What a heavy and light chain need to hold a helical histone-like protein

What is the target? It is the histone H1-like protein Hc1 from Bacteroidales, possibly one domain of it, and this is its sequence: MDRRFIAKKEFNLNRFIIYKKKNMNELIAKIKELNEAFMSDAALQIEKGNKAAGTRARKASLELEKLMKEFRKASLEASK

What is set against it? An antibody Fv, a paired heavy and light variable domain, each numbered sequentially along its own chain. The starting design: VH: EVQLQESGPSLVKPSQTLSLTCSVTGDDVERGKLSWIRKFPGNKLEYMGYIDSFGSTYYHPSLKSRISITRDTSKNQYYLQLNSVTTEDTATYYCASTRNRVWGAGTTVTVSS VL: DIVLTQSPATLSVTPGDSVSLSCRASQSIIVFLHWYQQKSHESPRLLIKYASTRMSGIPSRFSGSGSGTDFTLSINSVETEDFGMYFCQQDNTDPYTFGGGTKLEIK

This is the structural model for those sequences.
């Protein structure tokens, strides 16, 4: 059995595991930052009636929806 | 671009109240958490607390009995009060925008008789 | 409180050297770890957010890595303007905390 083939296969598996963990970490960081932006803009609309902040808050809420879908998919995959 | 500037007295006597103001200026139409952080002699940093976009506050447990963070959103100003100061409160005080990750220039406060 | 332990306390190097600064958390903070630089008489400047995301305007010789409890700031080919204090900071859990700092100084 070729030792180089076995080592290459093991190296590729490790890279895949690292990729999955990095993807989950990136999702969580994006979600946290975007949620803080959403809360800030929503507060500005509520407190001051700022229409531009309301528009940004709605945009952020749409992106959060997409990230939550991605999170659910990643979370399910990690449970396998 | 967001700019923060701290202002207040440079000298406060023990047992008095330290009061600082953070003025926020720039093209930023949004406000995240506004934090107060201090740097002691010897380069140790302490996160004192923050006030969030809804006016809710969080205070470091060691300061909770004597700290107050407030704001006036119409002036884009934030305030720190620290009661009953001692010489151990001598530090450089910073305000920082958590959302923008930007710090003010800092103001040095000495607590001394 | 989450304790952030930075090591070494001091790094003495010659411009052109490459260095790594360590920050260890007393419990997992996922990737909610940020790196600041503070030069004498200046306010802290954010270099890296969320363990590995370099801020706009920060030279590419700065990079961050890690997750969980072990984090590293790397400076590839130190320049004279890089000397100063480096702090890690976590915002995973209240109270937010800072590391004790690493002083990067000229040999």
């Amino acid at each position: 059995m070729d030792r180089r083939f076995i080592a290459k296969k093991e190296f590729n598996l490790n890279r895949f595991i690292i990729y999955k963990k990095k993807n989950m970490n990136e999702l969580i960081a994006k979600i946290k930052e975007l949620n803080e932006a959403f809360m800030s803009d929503a507060a500005l609309q509520i407190e001051k009636g700022n229409k531009a902040a309301g528009t940004r808050a709605r945009k952020a809420s749409l992106e959060l929806e997409k990230l939550m879908k991605e999170f659910r998919k990643a979370s399910l995959e990690a449970s396998k | 671009e967001v700019q923060l500037q701290e202002s207040g007295p440079s000298l406060v006597k023990p047992s008095q109240t330290l009061s600082l103001t953070c003025s926020v200026t720039g093209d930023d139409v949004e406000r995240g958490k506004l934090s107060w952080i201090r740097k002691f002699p010897g380069n140790k940093l302490e996160y004192m607390g923050y006030i969030d976009s809804f006016g809710s506050t969080y205070y470091h447990p060691s300061l909770k009995s004597r700290i107050s963070i407030t704001r006036d959103t119409s002036k884009n100003q934030y305030y720190l009060q620290l009661n009953s100061v001692t010489t151990e409160d001598t530090a450089t005080y910073y305000c920082a925008s958590t959302r923008n990750r930007v710090w003010g220039a800092g103001t040095t406060v000495t607590v001394s008789s | 409180d989450i304790v952030l332990t930075q090591s070494p306390a001091t790094l003495s190097v010659t411009p052109g050297d490459s260095v790594s600064l360590s920050c260890r958390a007393s419990q997992s903070i996922i990737v909610f770890l940020h790196w600041y630089q503070q030069k004498s008489h200046e306010s802290p400047r954010l270099l890296i957010k969320y363990a590995s995301t370099r801020m706009s305007g920060i030279p590419s010789r700065f990079s961050g890595s890690g997750s969980g409890t072990d984090f590293t700031l790397s400076i590839n080919s130190v320049e004279t303007e890089d000397f100063g204090m480096y702090f890690c900071q976590q915002d995973n859990t209240d109270p937010y905390t800072f590391g004790g700092g690493t002083k990067l100084e000229i040999k």

Where does the antibody sit? It lies mainly along helical surface from Lys21 to Lys48 of the target, with Asn50 in a loop and Arg56 beyond it. Acids (Glu33, Glu36, Asp41, Glu47) alternate here with bases (Lys32, Lys48, Arg56) and small residues (Ala29, Ala37, Ala43). The light chain covers the earlier stretch, around Asn25 to Glu33, and the heavy chain the later one. The structures are computer models, and each outcome is a forecast of how binding shifts, not a laboratory result.

1. What happens if both chains change at once, with heavy G32Y/light F32N? Heavy Gly32 only grazes the target's Ser40, while light Phe32 lies against Ile28 and Lys32. The pair is predicted to bind much worse, and the starting design stays the working design. The model settles on no reliable placement, so there are no new contacts to read. One likely factor is that polar asparagine replaces an aromatic ring that covered Ile28.

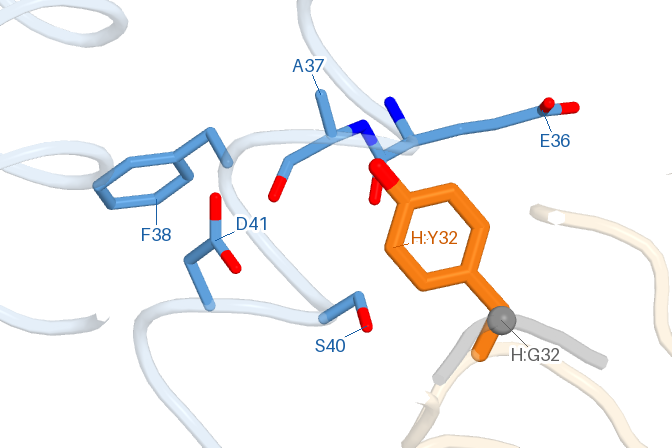
Heavy G32Y near target residues Glu36, Ala37, Phe38, Ser40 and Asp41, with the old side chain gray, the new one orange and the target blue. Dashes in these pictures mark polar contacts in a single prediction; the description keeps to bonds found in a majority of the models.

2. Can the heavy chain's third loop do without a charge, as in R99L? Heavy Arg99 rests on the target's Ala37. This single edit is predicted to boost binding, and it joins the working design. Leu99 itself makes only light contact with Glu36, but nearby heavy Glu30 now pairs with Lys48 and heavy Arg31 with Asp41, while heavy Thr73 lets go of Glu47. Uncharged leucine probably suits the surface around Ala37 better than arginine does.

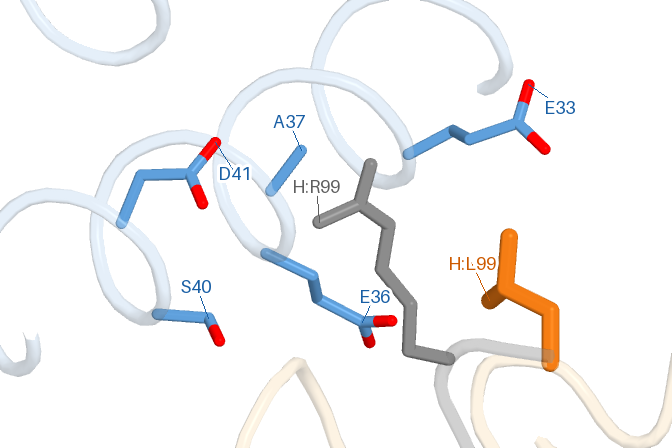
Heavy R99L near target residues Glu33, Glu36, Ala37, Ser40 and Asp41.

3. Does an acid on the target need a full positive charge facing it? Heavy R101Y tests this where Arg101 forms a salt bridge with Glu33. Predicted binding stays about level, and the edit is not kept. Tyr101 hydrogen-bonds to Glu33 instead, and light Ile30 loses its contact with Ile28. The new polar contact seems roughly to make up for the lost charge pair.

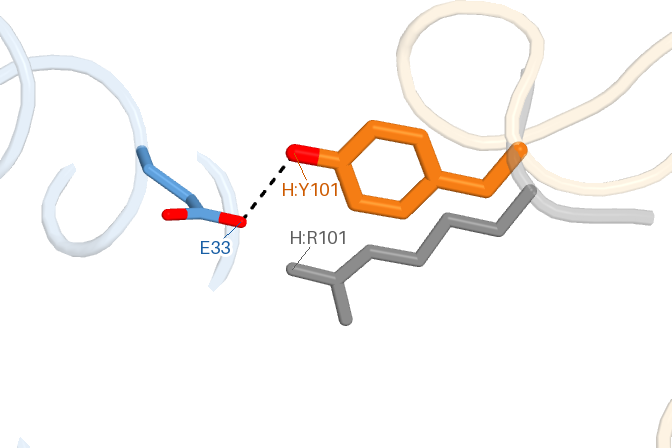
Heavy R101Y facing target residue Glu33.

4. What if two heavy loops change together, with heavy R31P/L99Q? Arg31 pairs with Asp41 and lies along Arg56, a like charge, while Leu99 lightly touches Glu36. The double edit is predicted to diminish binding, and the working design stands. Gln99 does gain a hydrogen bond to Glu36, but Pro31 holds nothing steadily. Proline has no charge to offer Asp41, which probably costs more than the glutamine returns, though the two edits are not separated.

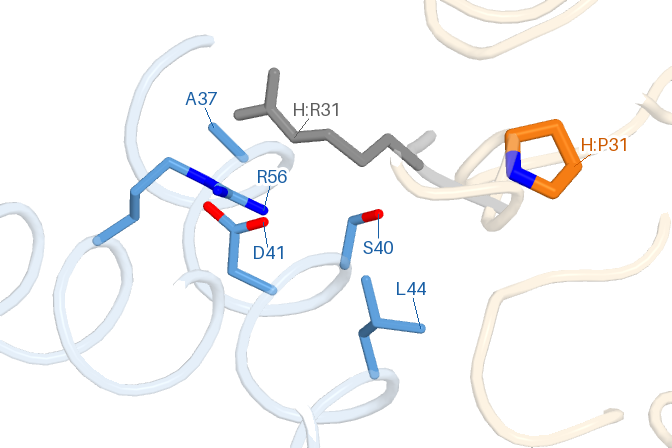
Heavy R31P near target residues Ala37, Ser40, Asp41, Leu44 and Arg56.

5. Would lysine keep what arginine does? This round tries heavy R31K/F54Q. Arg31 again starts from its salt bridge with Asp41, and Phe54 lies against Met39 and Ala43. The modelled interface deteriorates badly, and neither edit is carried on. Lys31 keeps only a backbone hydrogen bond to Ser40, and Gln54 just brushes Met39. The lost charge pair and the lost nonpolar cover could both contribute; the round cannot divide the blame.

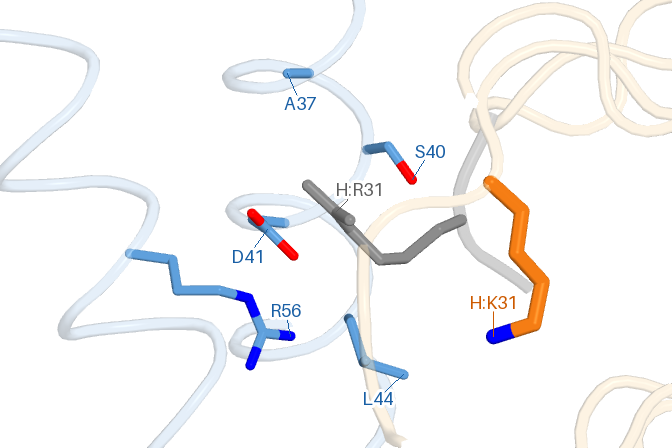
Heavy R31K near target residues Ala37, Ser40, Asp41, Leu44 and Arg56.

6. Can residues that touch nothing still matter? In heavy Y58V/T98H, neither Tyr58 nor Thr98 has a steady contact with the target. The pair is predicted to bind better, and both edits enter the working design. Val58 remains without contact, but His98 hydrogen-bonds to Glu36. That new polar link to an acid is the likelier source of the gain, though valine's share is unknown.

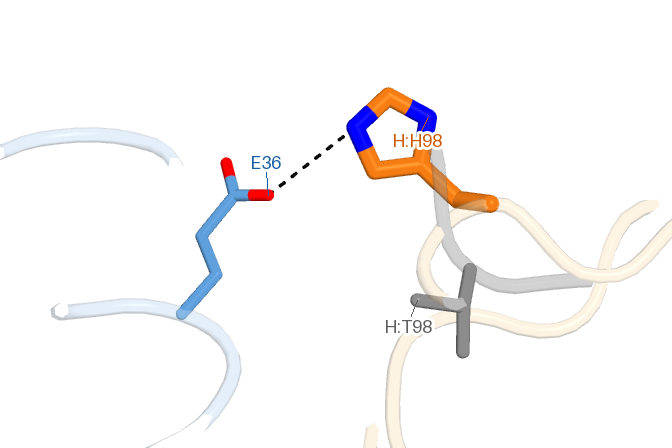
Heavy T98H facing target residue Glu36.

7. Is there room for a ring at heavy position 32, and does light Tyr50 need its hydroxyl? The edits are heavy G32Y/light Y50F. Gly32 gives a backbone hydrogen bond to Ser40, and light Tyr50 covers Ala29 and Glu33. Together they are predicted to diminish binding, so the working design is unchanged. Tyr32 merely skims Ser40, while Phe50 keeps both of its neighbors. The bulk added at position 32 may be what disturbs the glycine's bond.

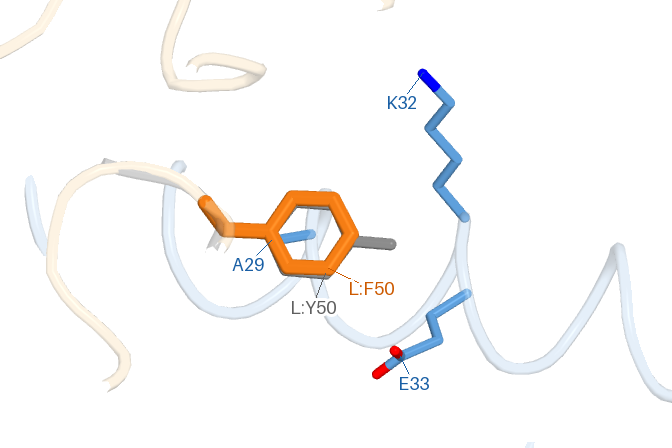
Light Y50F over target residues Ala29, Lys32 and Glu33.

8. What if arginine returns to heavy position 99 while the light chain gains a slightly larger side chain? In heavy L99R/light V31L, Leu99 rests on Ala37 and light Val31 on Asn25. The result is predicted to bind far worse, and both edits are dropped. With no trustworthy placement from the model, the new contacts cannot be described. Putting a charge back beside Ala37 is a plausible part of the trouble.

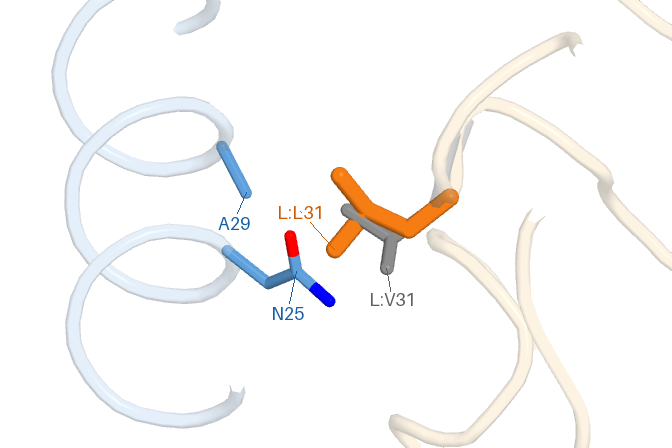
Light V31L near target residues Asn25 and Ala29.

9. Does heavy R101Y fare differently in this newer background, alongside light N92S? Arg101 now only skirts Glu33, and light Asn92 does the same with Lys32. The modelled interface improves, and both edits are carried forward. Tyr101 hydrogen-bonds to Glu33, and light Lys49 also settles against that acid, while Ser92 has no steady contact. The tyrosine's polar hydroxyl probably helps here, but the serine's part cannot be ruled out.

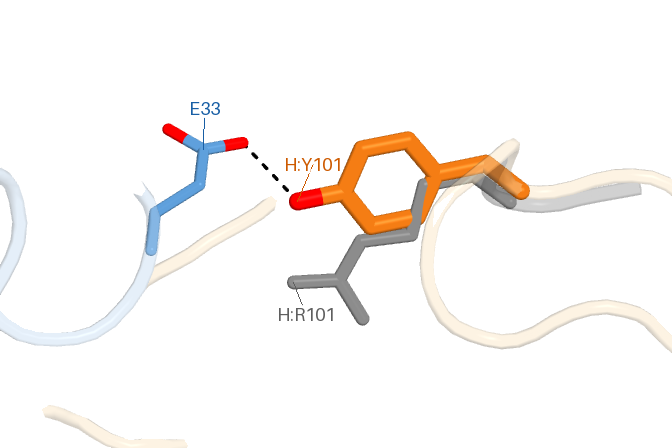
Heavy R101Y facing target residue Glu33.

10. Can aromatic rings stand in for charge and polarity, as in heavy R31Y/H98Y? Arg31 pairs with Asp41 and lies on Leu44 and Arg56; His98 hydrogen-bonds to Glu36. The double edit is predicted to bind worse, and the working design holds. Tyr31 spreads over Ala43, Leu44 and Glu47, and Tyr98 leans on Glu36, yet the links to Asp41 and Glu36 are gone. Added surface contact apparently does not repay those lost polar links.

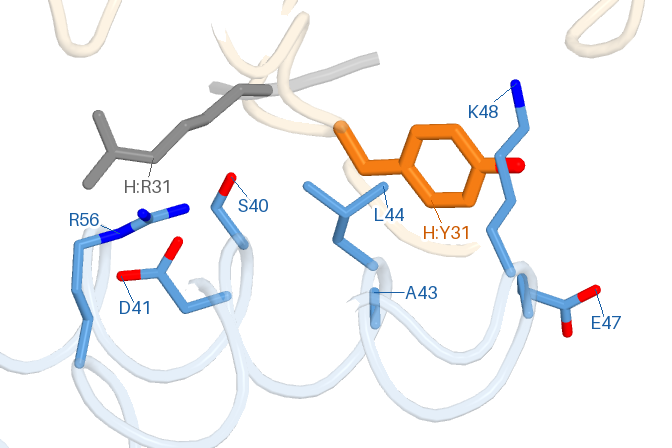
Heavy R31Y near target residues Ser40, Asp41, Ala43, Leu44, Glu47, Lys48 and Arg56.

11. If not tyrosine, would a branched aliphatic do at heavy position 32? The edits are heavy G32I/light Y50F, starting from Gly32's backbone bond to Ser40 and Tyr50's cover of Ala29 and Glu33. Binding is predicted to weaken, and neither is kept. Ile32 scarcely meets Ser40, and light Asp91 loses its salt bridge with Lys32, though heavy Asp28 gains one with Arg56. Phe50 still covers the same residues. Side-chain bulk at 32 is again a reasonable suspect.

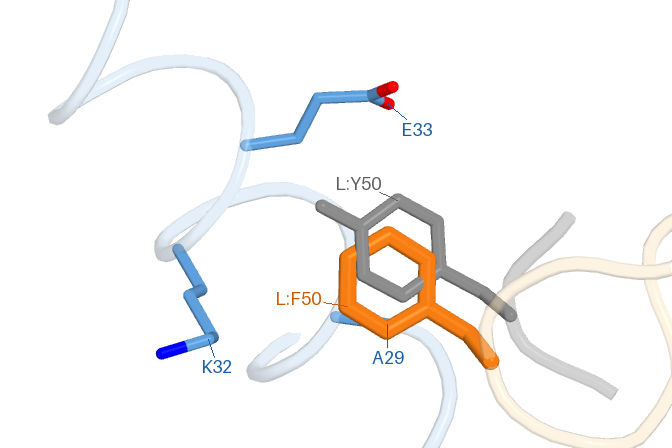
Light Y50F over target residues Ala29, Lys32 and Glu33.

12. What do heavy Tyr101 and light Asp91 contribute? Heavy Y101T/light D91I removes both: the tyrosine's hydrogen bond to Glu33, and the aspartate's salt bridge and backbone hydrogen bond to Lys32. The modelled interface deteriorates, and the working design stays. Thr101 reaches nothing steadily, and Ile91 simply lies against Lys32. Isoleucine cannot answer the lysine's charge, a likely cost, although Asp91 also sat near Glu36, a like charge.

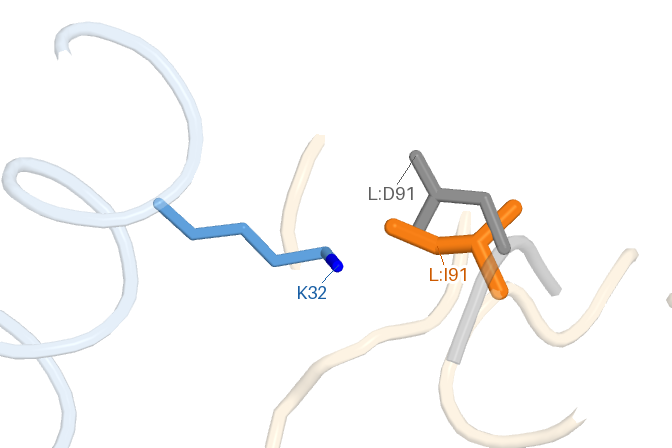
Light D91I facing target residue Lys32.

13. Are close relatives interchangeable, as in heavy H98N/light K49R? His98 hydrogen-bonds to Glu36, and light Lys49 forms a salt bridge with Glu33. The pair is predicted to bind worse and is set aside. Arg49 keeps the lysine's contacts, but Asn98 has no steady one. The missing link to Glu36 is the clearer explanation, without proving that arginine is harmless.

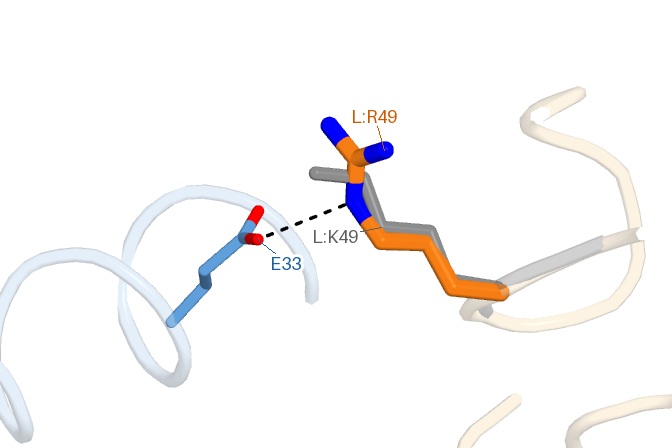
Light K49R facing target residue Glu33.

14. Could two new arginines help the heavy chain? In heavy L34R/F54R, Leu34 touches nothing and Phe54 lies against Ala43. This pair is predicted to boost binding, and both arginines join the working design. Arg34 has no steady contact, and Arg54 only grazes Ala43 and Glu47. Meanwhile heavy Ser53 gains a hydrogen bond to Ser40, and Leu99 closes on Glu36. Positive charge near Glu47 may help, but the contacts explain the gain only in part.

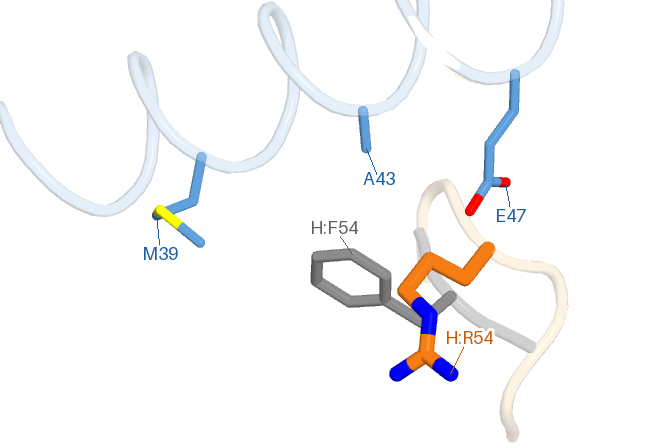
Heavy F54R near target residues Met39, Ala43 and Glu47.

15. Is a small polar residue easier to fit at heavy position 32? Heavy G32T/light Y50F starts from the same glycine bond to Ser40 and the same tyrosine cover of Ala29 and Glu33. It is predicted to bind far worse, and both edits are left out. Thr32 has no steady contact, and Leu99 loses Glu36, even as Arg54 gains a salt bridge with Glu47. Even threonine's modest bulk may be too much for this spot.

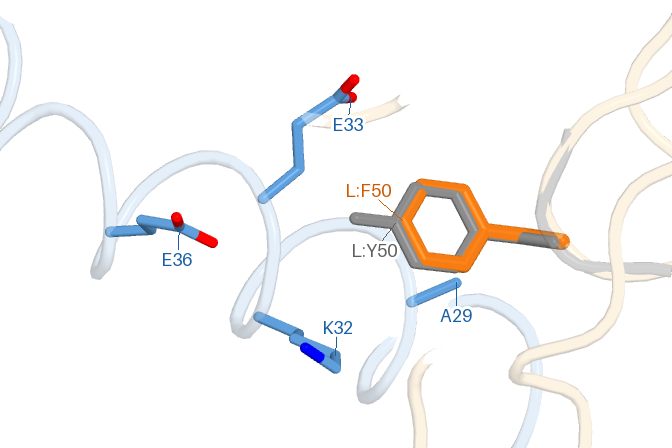
Light Y50F near target residues Ala29, Lys32, Glu33 and Glu36.

16. Would a larger hydrophobic residue improve on Leu99? Heavy G32I/L99W replaces the glycine bonded to Ser40 and the leucine lying on Glu36 and Ala37. The outcome is a large predicted loss of binding, and the working design remains. Trp99 shifts to Glu33, and Ile32 hardly meets Ser40. Arg31's salt bridge with Asp41 and Tyr101's bond to Glu33 both vanish. Tryptophan's size probably crowds its neighbors, though isoleucine may share the fault.

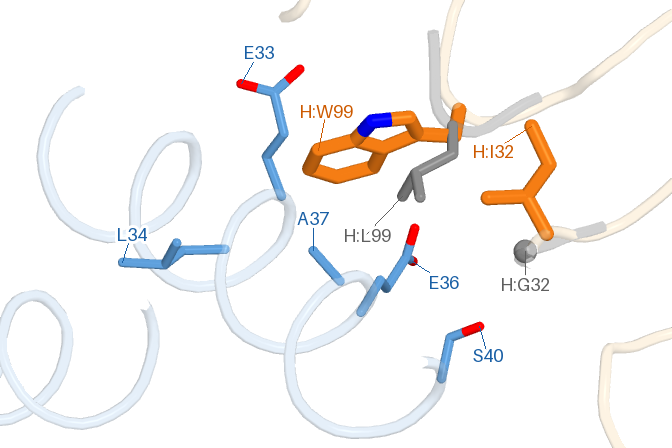
Heavy L99W and G32I near target residues Glu33, Leu34, Glu36, Ala37 and Ser40.

17. Can more aromatic surface strengthen the light chain, as in light V31F/Y50F? Val31 lies against Asn25, and Tyr50 against Ala29 and Glu33. The pair is predicted to diminish binding sharply, and neither edit is adopted. Yet Phe31 reaches Asn25, Ile28 and Ala29, and Phe50 adds Lys32. Heavy Ser53 loses its bond to Ser40, but the contacts as a whole do not account for so large a drop.

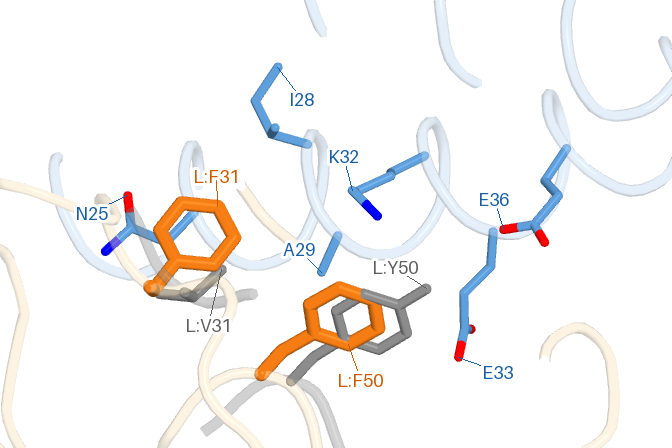
Light V31F and Y50F near target residues Asn25, Ile28, Ala29, Lys32, Glu33 and Glu36.

Which design comes out best? It is the one from round 14, with heavy L34R, F54R, Y58V, T98H, R99L and R101Y and light N92S. It is predicted to bind far better than the starting design: VH: EVQLQESGPSLVKPSQTLSLTCSVTGDDVERGKRSWIRKFPGNKLEYMGYIDSRGSTVYHPSLKSRISITRDTSKNQYYLQLNSVTTEDTATYYCASHLNYVWGAGTTVTVSS VL: DIVLTQSPATLSVTPGDSVSLSCRASQSIIVFLHWYQQKSHESPRLLIKYASTRMSGIPSRFSGSGSGTDFTLSINSVETEDFGMYFCQQDSTDPYTFGGGTKLEIK

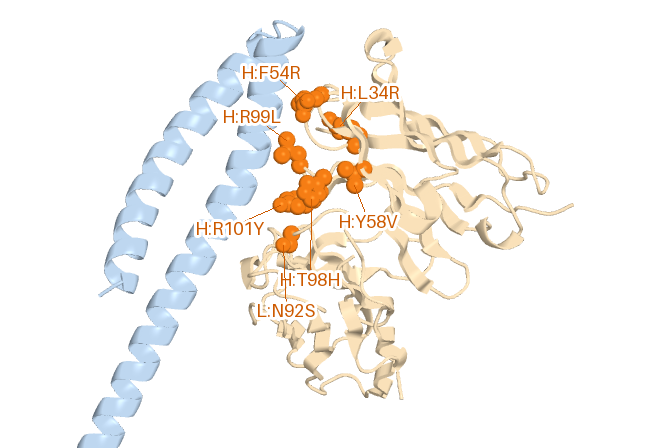
The whole modelled complex, with the target pale blue, the antibody pale orange and the side chains changed from the start shown as orange spheres.

What, then, does this target want from a binder? The predictions favor matching its alternating charges while keeping the fit close. On the heavy chain, they favor arginine at 31, facing Asp41: proline, lysine and tyrosine all did worse, though always beside another edit. They favor glycine at 32, where every larger residue tried came with a loss, again never alone. Leucine suits 99, beside Ala37 and Glu36. Its gain over arginine is the one improvement a single edit isolates; glutamine, arginine and tryptophan fared worse there in pairs.

Polar side chains that reach the acids also look useful: histidine at heavy 98 for Glu36, and tyrosine at heavy 101 for Glu33. Tyrosine alone merely matched arginine at first, so its value may depend on its surroundings. Arginine at heavy 54 is favored only as part of its pair.

On the light chain, the predictions favor keeping Asp91 for Lys32, Lys49 for Glu33, Phe32 over Ile28, and Val31 and Tyr50 as they are. Phe50 appeared only in losing pairs, so its own effect is unknown. What should be avoided? Chiefly, bulk at heavy 32 or 99, and giving up a charge pair for more surface contact.